# A nanobody against a Trichocoleus DUF3471 protein

A phenylalanine sits at the heart of this site on the DUF3471 domain-containing protein from Trichocoleus, with aliphatic strand residues and several glutamines around it. The binder is a nanobody (VHH). Every structure and binding effect described here comes from prediction, and none has been measured.

Target sequence: MISNSEHDVNDIGLHLLEPRYLLAKHHPPRQRQAIPVDPNLFDAYVGRYELAPDFILTITKEHDRLYAQATGQSQVELFAETETQFFITEVDVQITFVRDPQGHVKHLILHQAGQDLTAPKLNQDTEL

Starting nanobody: EVQLVESGGGLVQAGGSLRLSCVASGIIIENHVMAWYRQPPGNERDWVATIYGVIAGYADSVKGRFTVSRDNAKNTLYLQMNSLEPEDTATYYCWDNENQIWGQGTLVTVSS

Predicted structure:
């Protein structure tokens, strides 16, 4: 079950505790392409988002790059497709940050396998 | 009609492994957020792990030792528990977030 056969680590929801690139640098048939986006937009996206009770996706910004981390997992980088839509290269998952007219984000939508999961942003003054 | 049924619990020595199963009937769990919780004797029910598609999350106390997975052809959720410790002793419950239902639980006892 937890085999060293390569395929992907999706069973760990992640990696084997190390940066298993898994050769995902090269395209699967649904290759997405990153675009440059003004990193100042990322400040609105930072925060904790509730995927489900106790299952939190934490979004952070470091040095003009945006990262996601599910509880108990390794951090992964998010790459922009648009100002609000991002993808992960390690697995076929995309995230849309939903901005209101003032540019604030109250939730994100996680996309995978044709399904969407809405995750509300948690109160940002709580310690996480 | 809709049920989650856990199995695979039992007595195991510290350092050992167990795999728990949660078979769903009356629903298809493939695209659901599914989770494992546990209730140690005399304590509250604690979150263990959650899976949604290819994304999983774990409580700090179990990460690196436990792995949640799903077999969609069998409509079954699994929890592989390795390097078990006495503190892992609990009744383990399966949870379907979409239907808000629990299984009946399966007892895991880890002895020294």
């Amino acid at each position: 079950m937890i085999s060293n056969s390569e395929h992907d680590v999706n069973d760990i929801g992640l990696h084997l505790l190390e940066p298993r690139y898994l050769l995902a640098k090269h395209h699967p048939p649904r290759q997405r392409q990153a675009i440059p986006v003004d990193p100042n937009l990322f400040d609105a996206y930072v925060g904790r988002y509730e995927l489900a009770p106790d299952f939190i996706l934490t979004i952070t910004k470091e040095h003009d790059r945006l990262y996601a981390q599910a509880t108990g997992q390794s951090q992964v980088e998010l790459f922009a497709e648009t100002e609000t839509q991002f993808f992960i290269t390690e697995v076929d998952v995309q995230i849309t940050f939903v901005r209101d007219p003032q540019g604030h984000v109250k939730h994100l939508i996680l996309h995978q396998a044709g399904q969407d999961l809405t995750a509300p942003k948690l109160n940002q003054d709580t310690e996480l | 009609e809709v049920q989650l049924v856990e199995s695979g619990g039992g007595l195991v020595q510290a350092g050992g492994s167990l795999r728990l199963s949660c078979v769903a009937s009356g629903i298809i769990i493939e695209n659901h957020v599914m989770a494992w919780y546990r209730q140690p004797p005399g304590n509250e029910r604690d979150w263990v792990a959650t899976i949604y598609g290819v994304i999983a999350g774990y409580a700090d106390s179990v990460k690196g030792r436990f792995t949640v997975s799903r077999d969609n052809a069998k409509n079954t959720l699994y929890l592989q528990m390795n390097s078990l410790e006495p503190e892992d002793t609990a009744t383990y419950y399966c949870w379907d977030n979409e239907n808000q239902i629990w299984g009946q639980g399966t007892l895991v006892t880890v002895s020294s």

Numbering is sequential along each chain and follows no antibody scheme. Initially, the nanobody's CDR2 lies across the target's Phe55, Val91, Val93 and Leu110, and its Tyr58 pairs backbone to backbone with target Thr71. Each candidate carries swaps in the nanobody and is compared with the reference, the leading design at that point.

## 1. Y52F/N97H

Tyr52 in CDR2 rests against target Leu110, Gln112 and Leu117, with a backbone hydrogen bond to Gln112; Asn97 in CDR3 grazes target Ala52 and Pro53. The calculation disfavors the pair. No reliable pose emerges, so we cannot separate the lost hydroxyl from the added imidazole.

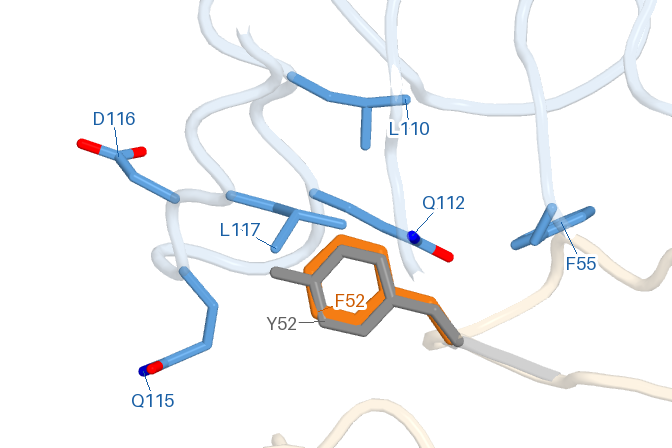
Y52F near target Leu110, Gln112 and Leu117, with the old side chain gray, the new one orange and target residues blue. Here and below, any dashes link polar atoms that lie close in one sampled model; the text follows the consensus of the predictions, so the two can differ.

## 2. T50Y/G57S

In CDR2, Thr50 touches target Phe55, while Gly57 skims Phe55, Thr71 and Gln73. This candidate is strongly disfavored and cannot be placed with confidence. Both side chains grow, so either might crowd the target's ring.

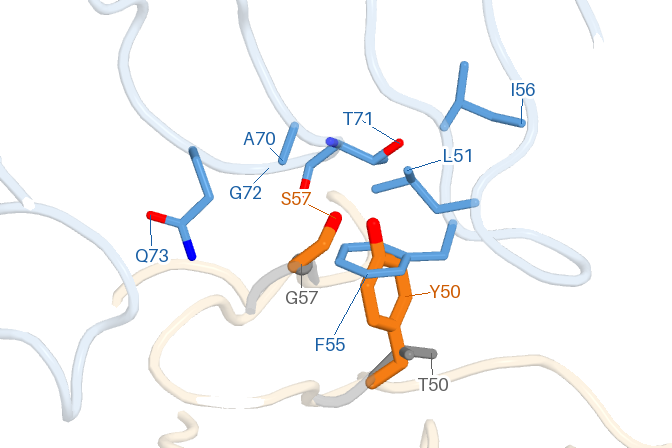
T50Y/G57S overlaid on the reference pose, near target Phe55, Thr71 and Gln73.

## 3. A56Y

Ala56 in CDR2 makes a backbone hydrogen bond to target Gln73. Tyrosine is favored by the calculation and becomes the reference. Its ring lies against Gln73 in place of that bond, and the added surface may help in this setting.

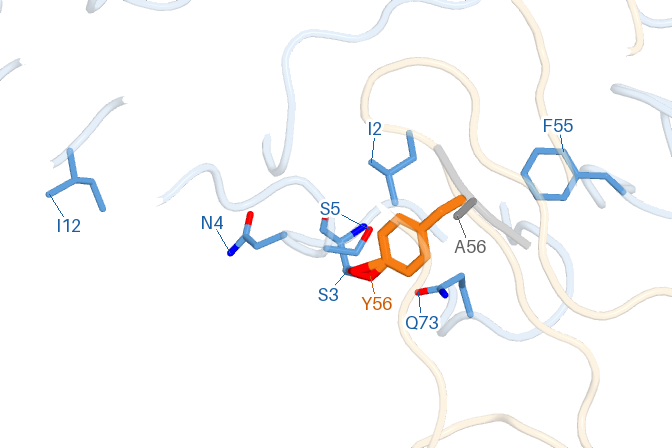
A56Y beside target Gln73 and Phe55.

## 4. N97K

Asn97 only just reaches target Ala52 and Pro53. The calculation favors lysine, which is carried forward. It now leans on both residues, and the nanobody's Trp95 gains contact with Pro53. Lysine's long methylene chain probably suits this small nonpolar patch.

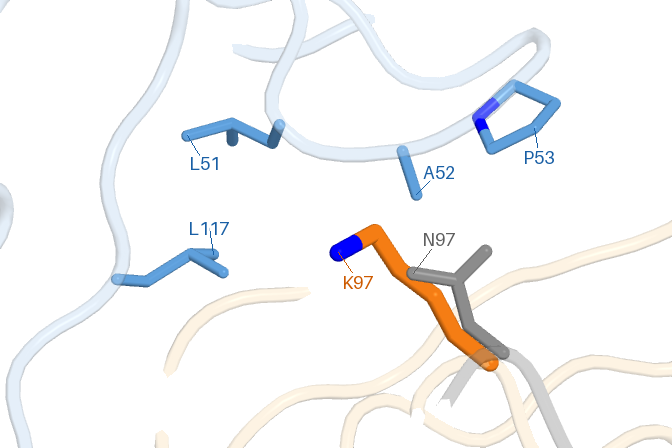
N97K with target Leu51, Ala52 and Pro53.

## 5. G57K

Gly57 passes lightly over target Phe55, Thr71 and Gln73. Lysine here is heavily disfavored, leaving no trustworthy pose. There may be no room for a side chain where the two backbones approach.

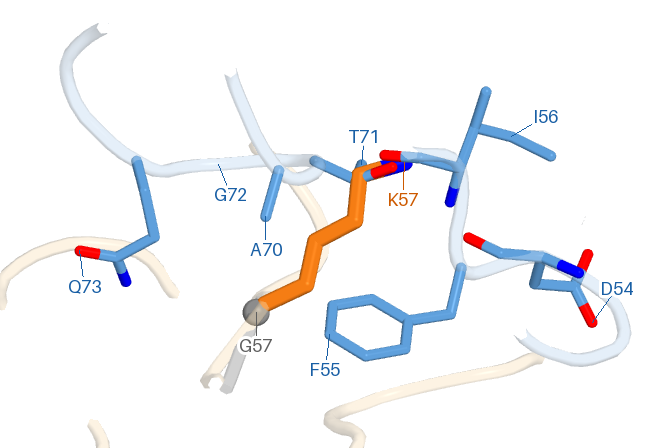
G57K superposed on the reference pose, beside target Phe55, Thr71 and Gln73.

## 6. G53T/Y56F

Gly53 in CDR2 brushes target Gln112, and Tyr56 lies on target Gln73. Together the swaps are strongly disfavored, and the complex is uncertain. A branched residue could strain the turn at 53, though this candidate cannot isolate that.

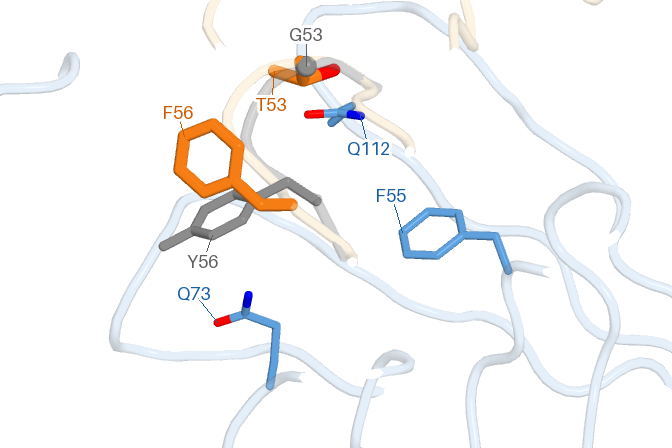
G53T/Y56F overlaid on the reference pose, with target Phe55, Gln73 and Gln112.

## 7. T50A/V54P

Thr50 contacts target Phe55; Val54 in CDR2 contacts target Val91 and makes a backbone hydrogen bond to Gln112. The calculation favors this pair, giving a new reference.

Ala50 keeps Phe55, while Pro54 reaches Val91, Val93 and Gln112. The nanobody's Val33 gains Phe55, its Glu30 takes over from Tyr52 in backbone bonding to Gln112, and its Lys97 bonds to the backbone of target Leu51. Framework Tyr37 loses its hydrogen bonds to target Pro53 and Asp54. A stiffer turn or a closer fit around Phe55 could explain the gain, but neither swap can be credited alone.

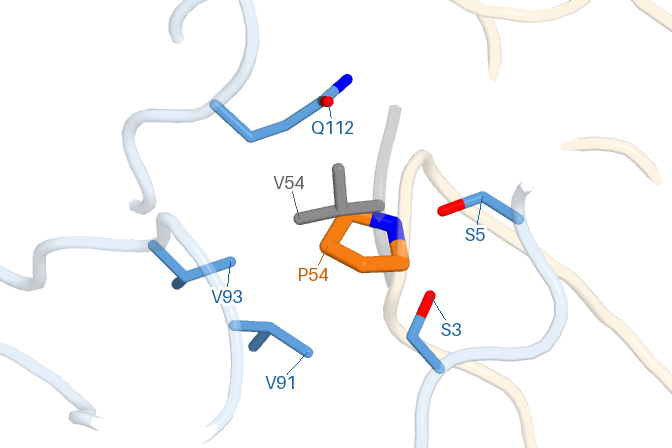
V54P against target Val91, Val93 and Gln112.

## 8. G57D

Gly57 still has only glancing contact with target Phe55, Thr71 and Gln73. Aspartate is sharply disfavored and yields no dependable pose. With both charges faring badly, the likelier issue is space or a backbone shape that needs glycine.

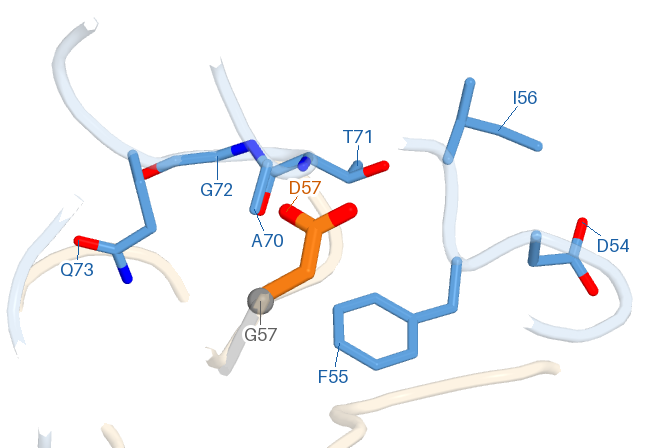
G57D laid onto the reference pose, near target Phe55, Thr71 and Gln73.

## 9. Y56F

This swap removes the hydroxyl from Tyr56, which rests on target Gln73. The calculation is essentially indifferent, and tyrosine stays. Phenylalanine keeps the contact, so the hydroxyl seems dispensable. That points to G53T as the trouble in candidate 6, although the background has since changed.

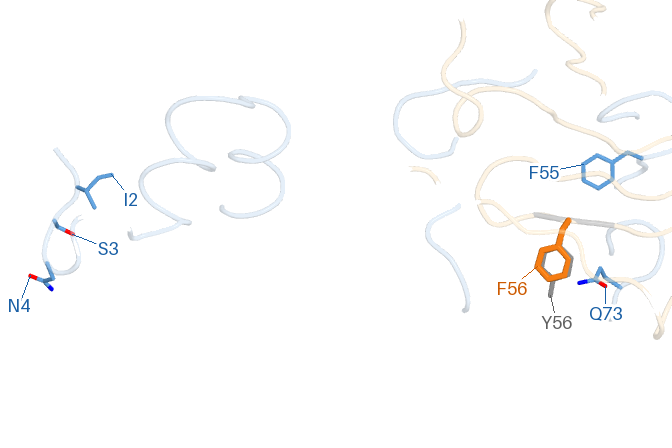
Y56F next to target Gln73 and Phe55.

## 10. V33N

Val33 in CDR1 bridges target Phe55 and Leu117. Asparagine is strongly disfavored, with no convincing placement. An amide between two hydrophobic side chains would probably lose water without finding a hydrogen-bond partner.

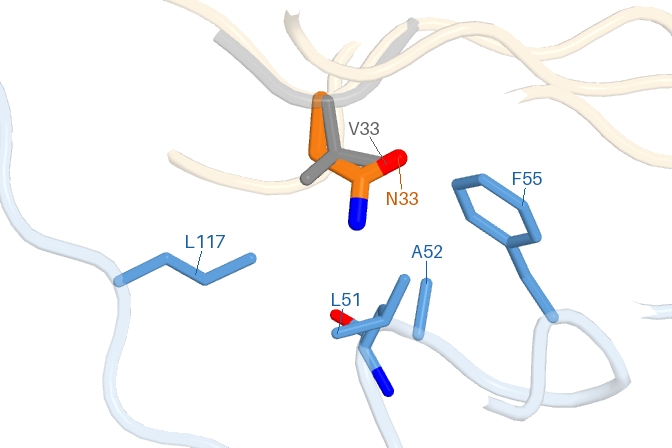
V33N overlaid on the reference pose, with target Phe55 and Leu117.

## 11. N31Y/Y58Q

Asn31 in CDR1 touches target Gln115; Tyr58 in CDR2 pairs with the backbone of target Thr71 and lies against Gln73. Favored by the calculation, this candidate becomes the reference.

Tyr31 covers target Ala113 as well as Gln115. Gln58 keeps the backbone pairing and adds hydrogen bonds to Gln73 and the Gly72 backbone. The nanobody's Tyr56 also bonds to Gln73, while its Lys63 stops nestling against Gly72. Either broader aromatic coverage or the polar network could be responsible.

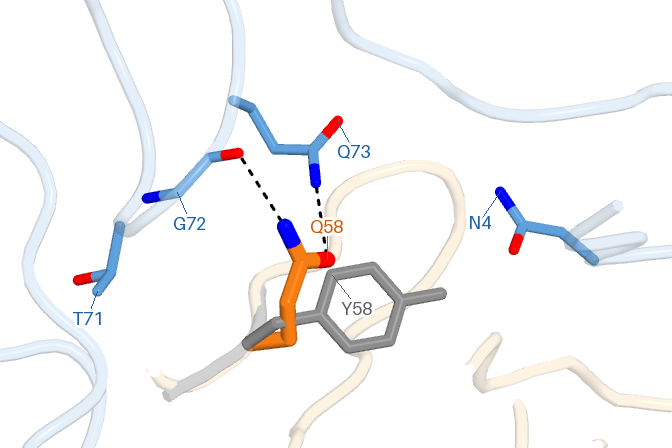
Y58Q with target Thr71, Gly72 and Gln73.

## 12. Y56L/Q58Y

Tyr56 and Gln58 both hydrogen-bond to target Gln73, and Gln58 also engages the Thr71 and Gly72 backbone. The calculation shows no real preference, so the reference stands. Leu56 makes only slight contact, Tyr58 keeps the Thr71 pairing and leans on Gln73, and Lys63 settles back against Gly72. The extra hydrogen bonds appear optional, hinting that Tyr31 mattered in candidate 11.

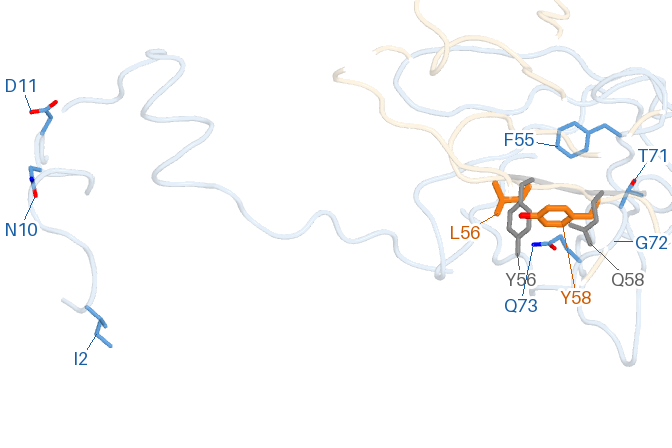
Y56L/Q58Y around target Thr71, Gly72 and Gln73.

## 13. P54Q/Q58H

Pro54 sits against target Val91, Val93 and Gln112, while Gln58 bonds to target Thr71, Gly72 and Gln73. The pair is strongly disfavored. The pose shifts: Gln54 keeps Val91 and makes a backbone bond to Gln112 but loses Val93, and His58 loses the Gly72 bond. The nanobody's Glu30 cedes its Gln112 bond to Tyr52. I suspect the flexible, polar residue at 54, though it is not tested alone.

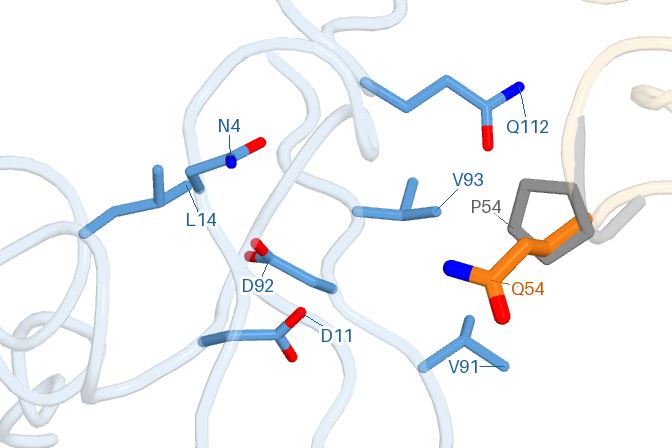
P54Q near target Val91, Val93 and Gln112.

## 14. I55N

Ile55 in CDR2 nestles among target Phe55, Val93 and Leu110. The calculation disfavors asparagine by a wide margin. The nanobody adopts a different pose, with Asn55 beside target Leu16, Leu117 and Thr118, bonding to the Thr118 backbone. Isoleucine probably serves as a hydrophobic anchor that an amide cannot replace.

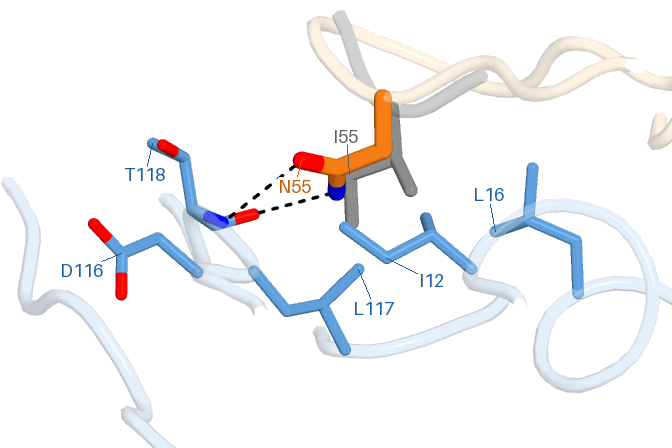
I55N with the reference laid onto the variant's pose, near target Leu16, Leu117 and Thr118.

## 15. V33Y

Val33 occupies the space between target Phe55 and Leu117. Tyrosine is heavily disfavored, and no pose is secure. Taken with asparagine, this suggests the gap needs something both compact and nonpolar.

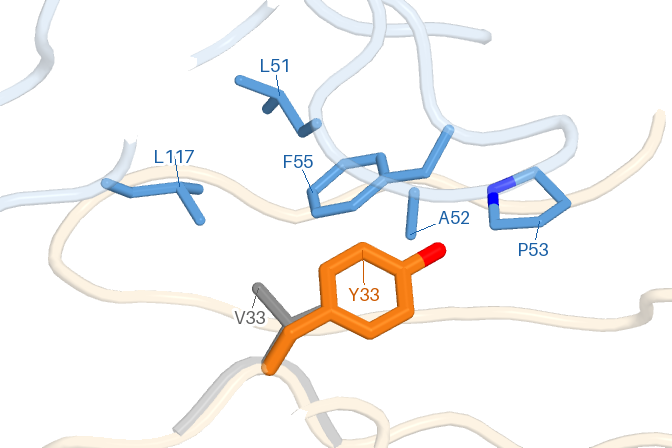
V33Y superposed on the reference pose, with target Phe55 and Leu117.

## 16. Y56A

Tyr56 lies on target Gln73 and hydrogen-bonds to it. Returning to alanine makes little difference to the calculation, and tyrosine is retained. Ala56 merely skims target Phe55, Ala70, Thr71 and Gln73. The advantage seen in candidate 3 apparently depends on background; the contacts do not explain why.

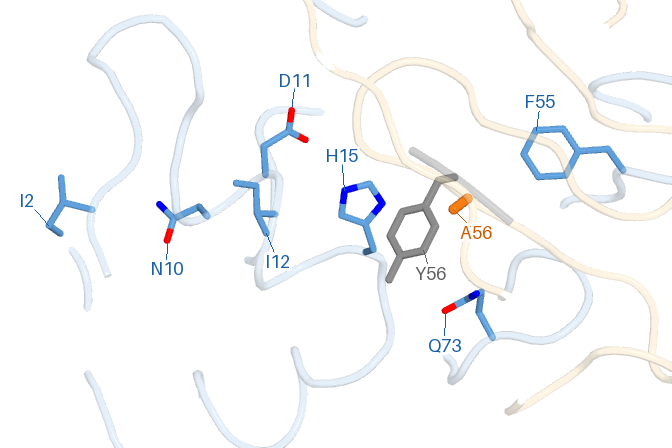
Y56A beside target Phe55 and Gln73.

## 17. G53Q

Gly53 makes faint contact with target Gln112. Glutamine is strongly disfavored by the calculation. It forms a backbone hydrogen bond to Gln112, but the nanobody's Glu30 loses its own. As with threonine, a side chain may disturb a turn suited to glycine.

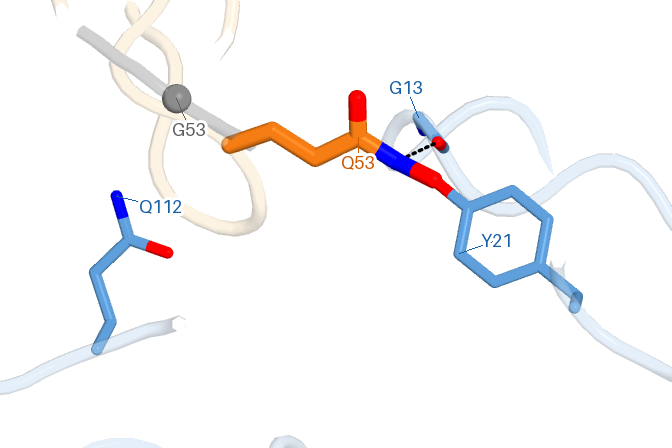
G53Q near target Gln112.

## What the target wants

The best design is candidate 11, which carries N31Y/T50A/V54P/A56Y/Y58Q/N97K. The calculation favors it greatly over the start and is confident in its interface.

Its sequence: EVQLVESGGGLVQAGGSLRLSCVASGIIIEYHVMAWYRQPPGNERDWVAAIYGPIYGQADSVKGRFTVSRDNAKNTLYLQMNSLEPEDTATYYCWDKENQIWGQGTLVTVSS

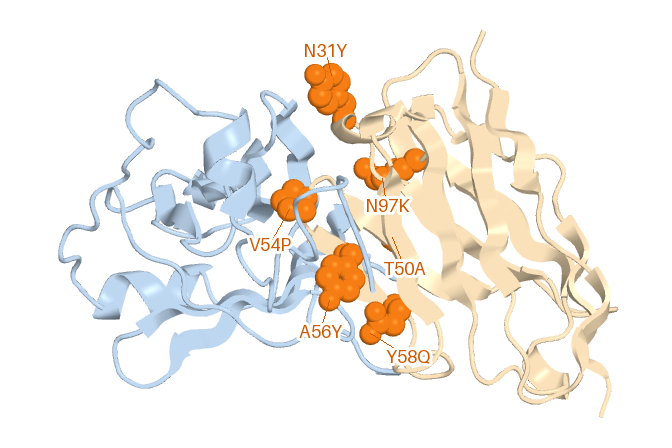
The whole complex, with the target pale blue, the nanobody pale orange and side chains differing from the start as orange spheres.

The predictions favor a snug hydrophobic center. Binder Ile55 meets target Phe55, Val93 and Leu110, and Val33 bridges Phe55 and Leu117. Binder Trp47 and Ala50 also surround Phe55, while Tyr52 covers Leu110 and Leu117 and Pro54 covers Val91 and Val93.

At the edges, they favor Lys97 along target Leu51 and Ala52, and accommodate Tyr31 over Ala113 and Gln115. Alanine and proline at 50 and 54 are favored only as a tested pair, as are Tyr31 and Gln58. Binder positions 56 and 58 appear fairly permissive, with the backbone pairing from 58 to target Thr71 a recurring feature. Binder Asp71 remains close to target Glu6, a possible repulsion that goes untested.

For predicted binding, keep glycine at binder positions 53 and 57, avoid polar residues at 33 and 55 and bulk at 33, and treat bulk at 50 or a polar residue at 54 with caution.